# Mutating a minibinder against maltose O-acetyltransferase

A phenylalanine sits in the middle of a helical surface on maltose O-acetyltransferase from Gammaproteobacteria, among other oily and aromatic side chains edged by positive charges. A 73-residue minibinder is designed against this site.

Target sequence: MMKKIKDFIQIQLRQRLLSFNVWYLNRFFGTHIDSTARISLKAKIDKRNGDGIYIGEGTYVAFGVAILAHDMCRHLKADVRIGKNCHIGCNSLILPGVTIGDSCIVAAGAVVTKDVPPNTLVAGNPAVVKKEGIQLNRLGIFPKDSLQ

Starting binder: NRRFSRALERKIEEADEKLDQIDDEDDEEDVEAVREFLELIKEIARESDDDDPEVDDELNKQASIILAVLRQL

Predicted starting complex, target first:
Amino acid sequence: MMKKIKDFIQIQLRQRLLSFNVWYLNRFFGTHIDSTARISLKAKIDKRNGDGIYIGEGTYVAFGVAILAHDMCRHLKADVRIGKNCHIGCNSLILPGVTIGDSCIVAAGAVVTKDVPPNTLVAGNPAVVKKEGIQLNRLGIFPKDSLQ
Amino acid sequence: NRRFSRALERKIEEADEKLDQIDDEDDEEDVEAVREFLELIKEIARESDDDDPEVDDELNKQASIILAVLRQL
């Protein structure tokens, strides 16, 4: 098989796999994930309150992210809502009850304990605001002009 | 009832056999994508209720795509 044909098949296969994963999460855990979101197969989605997990269009959830929508220590369910065009960085942790607005970046390894306003970059443990007024395209990618 | 149809079971078995015959050093990225895809199909099959034909139908579609890719490899 020519290299160009193999590269095209690999890209199409990976995109199909990620779309299938969204279907799987919604179908089996009752999550409310937009079909255009991309969720890493290595992300951990809370099975005990999947119905309380909302992820908007164009949001990217990287590997090792944990989205927790219940507090076992207090026996409470608390929904997690993530807006549109966010980038949820790898190995970050989203605690129960958190709402993340549209166009947000959660830096890798961040622990999000409180709501994140739209257009905001947060980082650290606990996560704190590092930058405001950011604008993101699909999959949480900066527009070319905003990278200044 | 079975957890998945005989047709799905045969496709999974064929995909496993074809994957076992592939040298790990050849087409590694393509093979890894197929392995991940097949493992997800198997996990869903293990987690599904036996009497959900919609899930069985969806898994059969995905397994057929995997086999088409493997036959090109």

The binder's second and third helices surround that phenylalanine, the target's Phe20. Each trial mutates the incumbent, the best design so far, and is compared with it. All structures and outcomes here come from computation, with no experiment behind them.

## Trial 1: P53D and E58M

Problem: In the binder's third helix, Pro53 has no lasting target contact and Glu58 rests on the target's Trp23. After P53D and E58M, how well does this binder bind?

Solution: Probably about as well as before, so the incumbent stays. Met58 reaches the target's Phe20 as well as Trp23, while Asp53 remains uninvolved.

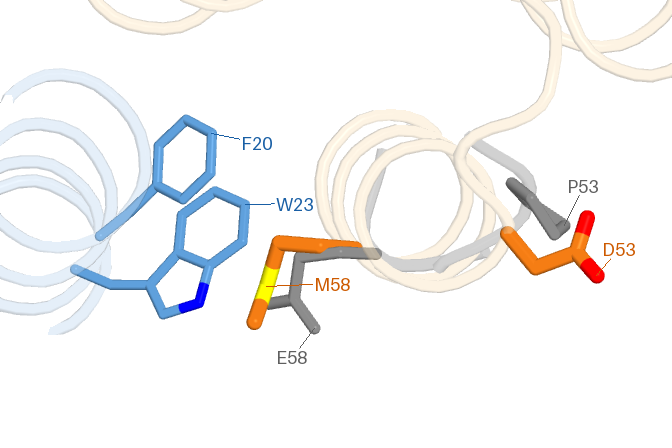
E58M and P53D with the target's Phe20 and Trp23; close-ups show old side chains in gray, new ones in orange and target residues in blue. Dashes in these pictures mark polar contacts in a single prediction; the text counts only contacts that most of the models share.

## Trial 2: E43K

Problem: The binder's Glu43, in the second helix, grazes the target's Tyr24. Does E43K compromise recognition?

Solution: No, predicted recognition improves greatly, and this design becomes the incumbent. Lys43 lies against Tyr24, and the binder's Ile41 now meets the target's Phe20. Lysine's long hydrocarbon stem may suit the ring well enough to outweigh repulsion from the target's nearby Lys47.

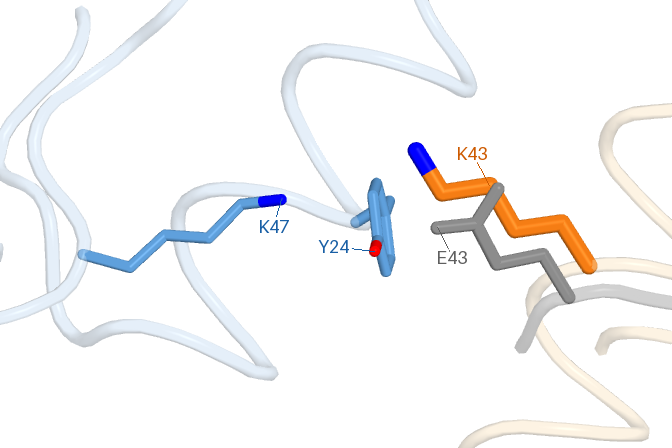
E43K with the target's Tyr24 and Lys47.

## Trial 3: E58V

Problem: The binder's Glu58 leans on the target's Trp23. Does E58V leave binding unchanged?

Solution: No, predicted binding goes down, and the mutation is dropped. Val58 touches Phe20 and Trp23, and the binder's Glu29 meets the target's Gln10, but its Ser48 leaves the target's Phe28. The local gain may come at the cost of fit elsewhere.

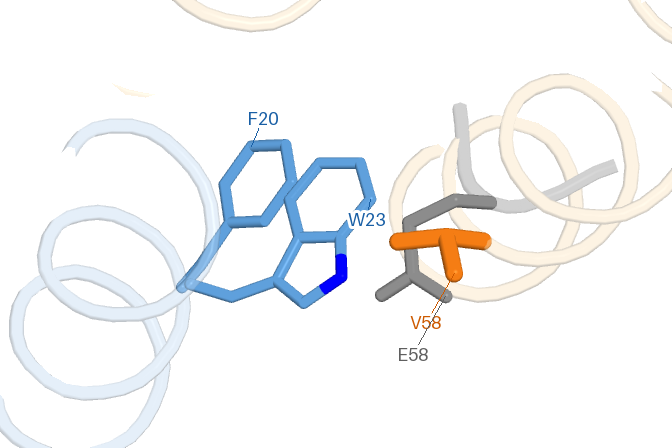
E58V with the target's Phe20 and Trp23.

## Trial 4: D30S

Problem: The binder's Asp30, early in the second helix, sits against the target's Gln10. Would D30S be an upgrade for binding?

Solution: No, the prediction is more of a wash, and Asp30 stays. Serine only brushes the target's Lys6, Gln10 and Leu13, while the binder's Ala33 settles against Leu13, perhaps compensating.

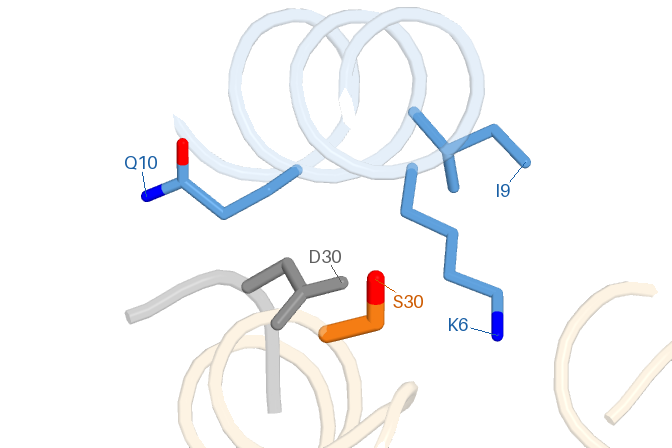
D30S with the target's Lys6, Ile9 and Gln10.

## Trial 5: E28K

Problem: The binder's loop residue Glu28 skims the target's Lys6. After E28K, how well does this binder bind?

Solution: Probably less well, so Glu28 stays. Lys28 finds no stable partner, and the binder's Lys43 slips off the target's Tyr24. Reversing the charge likely turns attraction to Lys6 into repulsion.

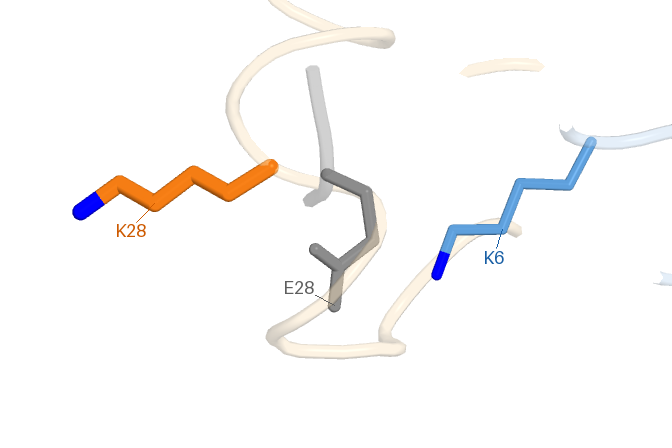
E28K with the target's Lys6.

## Trial 6: L40N

Problem: The binder's Leu40, midway along the second helix, nestles against the target's Phe20, Asn21 and Tyr24. Does L40N compromise recognition?

Solution: Yes, predicted recognition suffers badly, and Leu40 stays. No reliable bound arrangement emerges. A polar amide is presumably a poor substitute for leucine between aromatic rings.

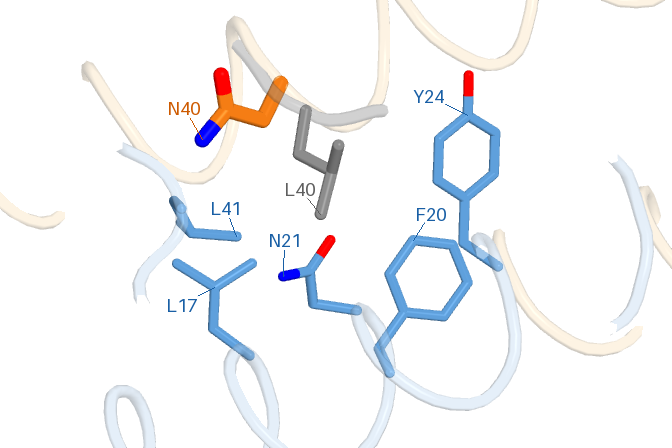
L40N with the target's Leu17, Phe20, Asn21, Tyr24 and Leu41.

## Trial 7: E47R

Problem: The binder's Glu47, late in the second helix, hydrogen-bonds to the target's Tyr24. Does E47R leave binding unchanged?

Solution: No, computed binding falls, so the incumbent holds. Arg47 lies against the target's Phe29 instead, which apparently does not repay the lost hydrogen bond.

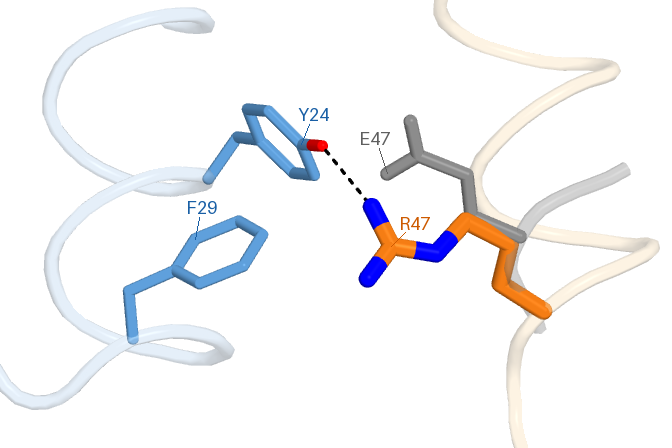
E47R with the target's Tyr24 and Phe29.

## Trial 8: E36K

Problem: The binder's Glu36, in the second helix, forms a salt bridge with the target's Arg14. Suppose lysine takes its place: is that an upgrade for binding?

Solution: No, it is a steep predicted downgrade and is discarded. The binder cannot be placed with confidence, plausibly because lysine brings positive charge to an already positive patch.

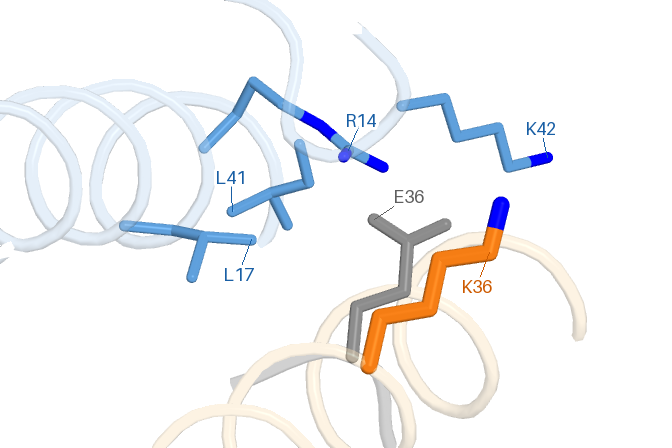
E36K, laid onto the earlier design's pose, with the target's Arg14, Leu17, Leu41 and Lys42.

## Trial 9: K43E and Q62I

Problem: The binder's Lys43 rests on the target's Tyr24, near the target's Lys47, and its third-helix Gln62 rests on Phe20. After K43E and Q62I, how well does it bind?

Solution: Probably far less well, with no dependable pose, and neither is kept. Restoring Glu43 undoes the gain of trial 2 and could itself explain the drop, so the effect of Ile62 is unclear.

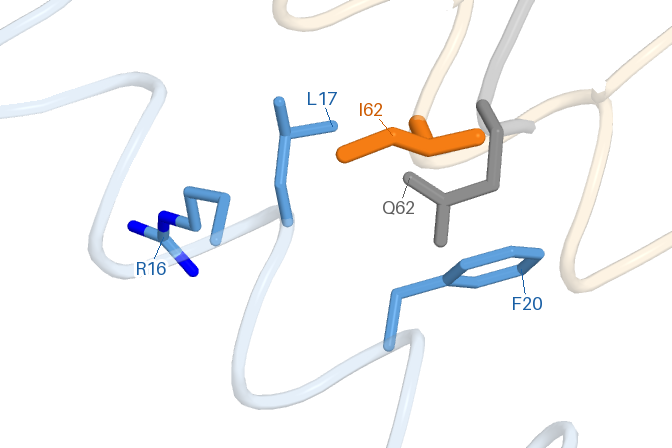
Q62I with the target's Arg16, Leu17 and Phe20.

## Trial 10: E47D

Problem: The binder's Glu47 accepts a hydrogen bond from the target's Tyr24. Does E47D compromise recognition?

Solution: Yes, modelled recognition drops sharply, and Glu47 stays. Asp47 hardly reaches Tyr24, and the binder's Ile41 loses the target's Phe20. Aspartate keeps the charge but is one carbon shorter, suggesting that reach matters.

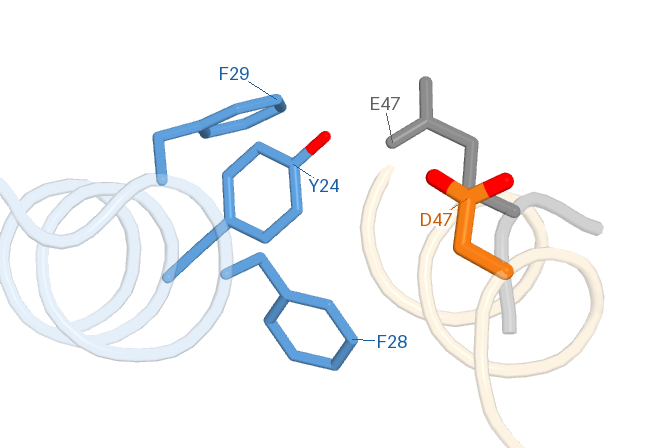
E47D with the target's Tyr24, Phe28 and Phe29.

## Trial 11: I44L and E58L

Problem: The binder's second-helix Ile44 fits against the target's Phe20, Tyr24 and Phe28, and its Glu58 against Trp23. Do I44L and E58L leave binding unchanged?

Solution: No, predicted binding plunges, and both are dropped. No trustworthy pose remains. Leucine's different branching may fit poorly at position 44, but either mutation could be responsible.

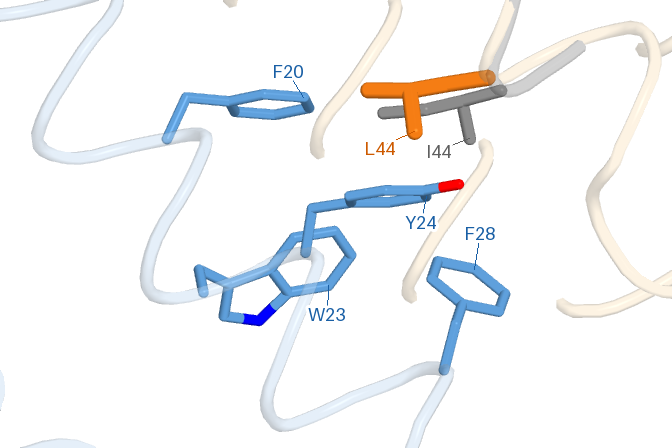
I44L with the target's Phe20, Trp23, Tyr24 and Phe28.

## Trial 12: E47A

Problem: The binder's Glu47 holds the target's Tyr24 through a hydrogen bond. Would swapping in alanine be an upgrade for binding?

Solution: No, a large downgrade is predicted, and the incumbent stands. Ala47 merely grazes the target's Phe28, while the binder's Lys43 loses Tyr24 and its Ser48 loses Phe28. Arginine, aspartate and alanine all forfeit the hydrogen bond, which may steady this end of the interface.

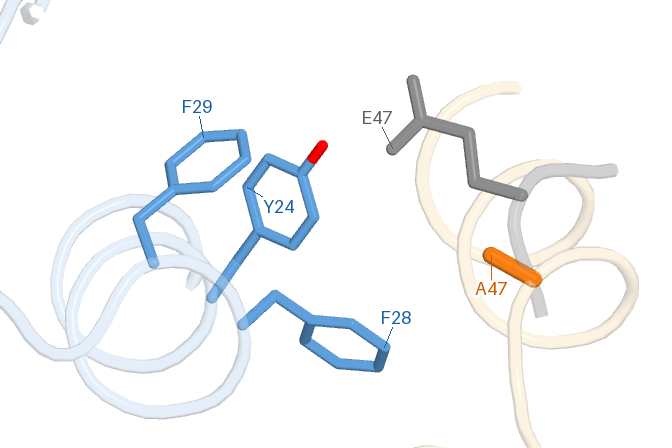
E47A with the target's Tyr24, Phe28 and Phe29.

## Trial 13: E54A

Problem: The binder's Glu54, early in the third helix, lightly touches the target's Arg27. After E54A, how well does this binder bind?

Solution: Probably less well, so Glu54 stays. Ala54 keeps no contact, although the binder's Ala33 closes on the target's Leu13. Even a loosely placed acid may usefully attract arginine.

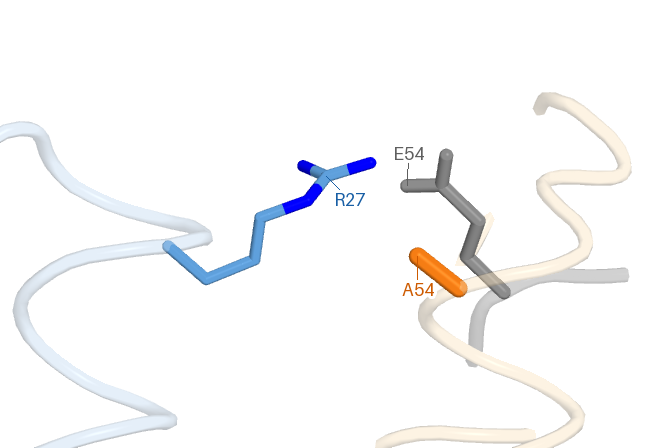
E54A with the target's Arg27.

## Trial 14: I41M and E58L

Problem: The binder's second-helix Ile41 touches the target's Phe20, and its Glu58 touches Trp23. Do I41M and E58L compromise recognition?

Solution: Yes, severely in the prediction, and neither carries forward. The pose is too uncertain for contacts to explain why. Trial 11 also contains E58L, but that mutation is never tested alone.

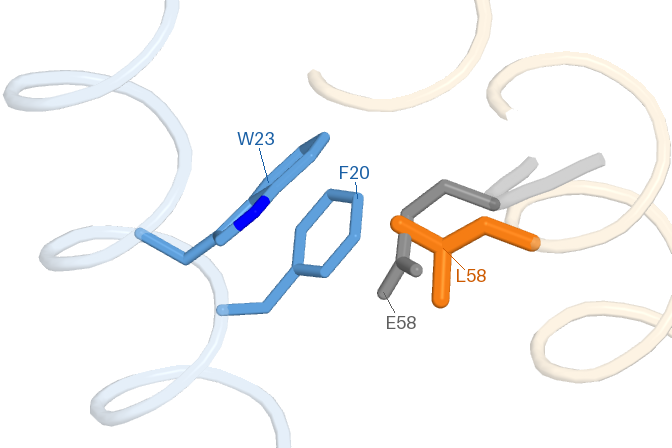
E58L with the target's Phe20 and Trp23.

## Trial 15: I44M

Problem: The binder's Ile44 sits among the target's Phe20, Tyr24 and Phe28. Does I44M leave binding unchanged?

Solution: No, expected binding falls steeply, with no convincing pose, and Ile44 stays. Methionine is also hydrophobic, so this spot seems to need isoleucine's compact, branched shape, a reading consistent with trial 11.

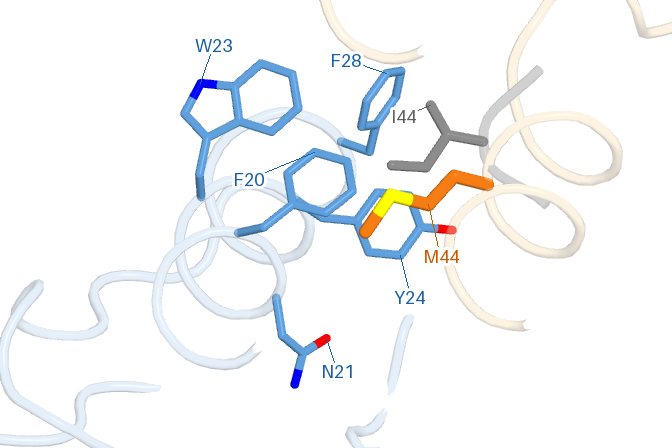
I44M with the target's Phe20, Asn21, Trp23, Tyr24 and Phe28.

## Trial 16: A33I

Problem: The binder's Ala33, in the second helix, makes only glancing contact with the target's Leu13, Arg14 and Leu17. Would A33I be an upgrade for binding?

Solution: Yes, a predicted upgrade, and it becomes the incumbent. Ile33 presses against Leu13 and Arg14, and the binder's Leu40 reaches the target's Leu41. The larger side chain likely fills space that alanine leaves empty.

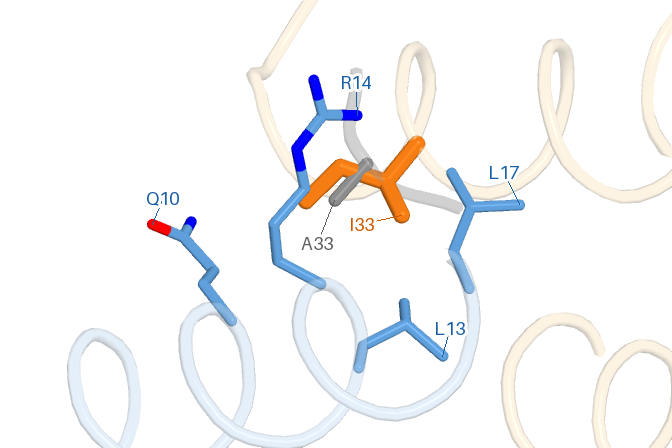
A33I with the target's Gln10, Leu13, Arg14 and Leu17.

## Trial 17: E58V and Q62N

Problem: The binder's Glu58 lies on the target's Trp23, and its Gln62 on Phe20. After E58V and Q62N, how well does this binder bind?

Solution: Probably better than before, and both are kept. Val58 covers Phe20 and Trp23, while Asn62 retains Phe20 and hydrogen-bonds to the target's Arg16. The binder's Asp30, Ile33 and Val34 gain the target's Ile9, though its Glu36 loses the Arg14 salt bridge. E58V alone is a setback in trial 3, so it may depend on Asn62 or Ile33; neither new mutation can take sole credit.

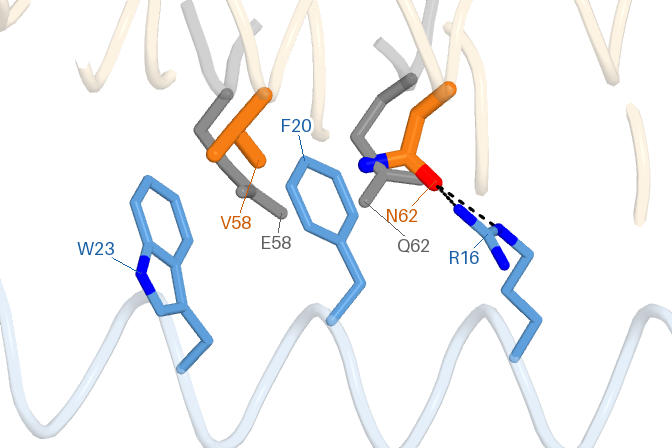
E58V and Q62N with the target's Arg16, Phe20 and Trp23.

## What this target wants

The best design carries A33I, E43K, E58V and Q62N. It has a confidently modelled interface and is predicted to bind far better than the starting binder.

Final binder: NRRFSRALERKIEEADEKLDQIDDEDDEEDVEIVREFLELIKKIARESDDDDPEVDDVLNKNASIILAVLRQL

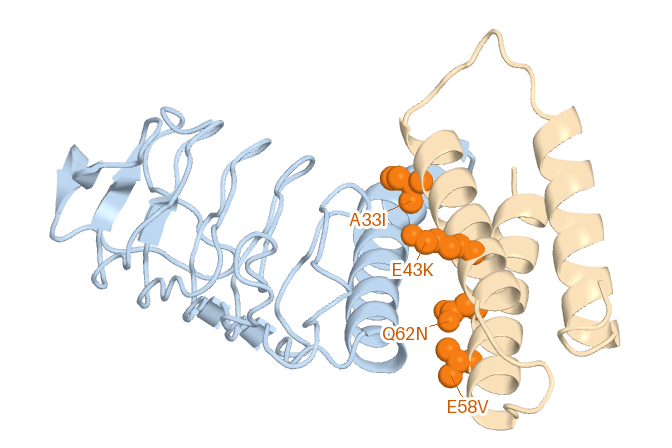
The final complex, with the target in pale blue, the binder in pale orange and side chains that differ from the start as orange spheres.

The predictions favor a closely fitted hydrophobic center, with the binder's Phe37, Leu40, Ile41, Ile44, Val58 and Leu59 around the target's Phe20. The binder's Ile33 and Val69 extend this surface toward the target's Ile9 and Leu13.

At the edges, they favor the binder's Lys43 and a full-length glutamate at position 47 against the target's Tyr24, and acids at binder positions 28, 52 and 54 near the target's Lys6 and Arg27. Val58 is supported only alongside Asn62 and Ile33.

They disfavor asparagine at binder position 40, methionine at 44, a shorter or positive side chain at 47, and lysine at 28 or 36. The final design does without the Glu36 salt bridge, so avoiding repulsion there may matter more than keeping that bond.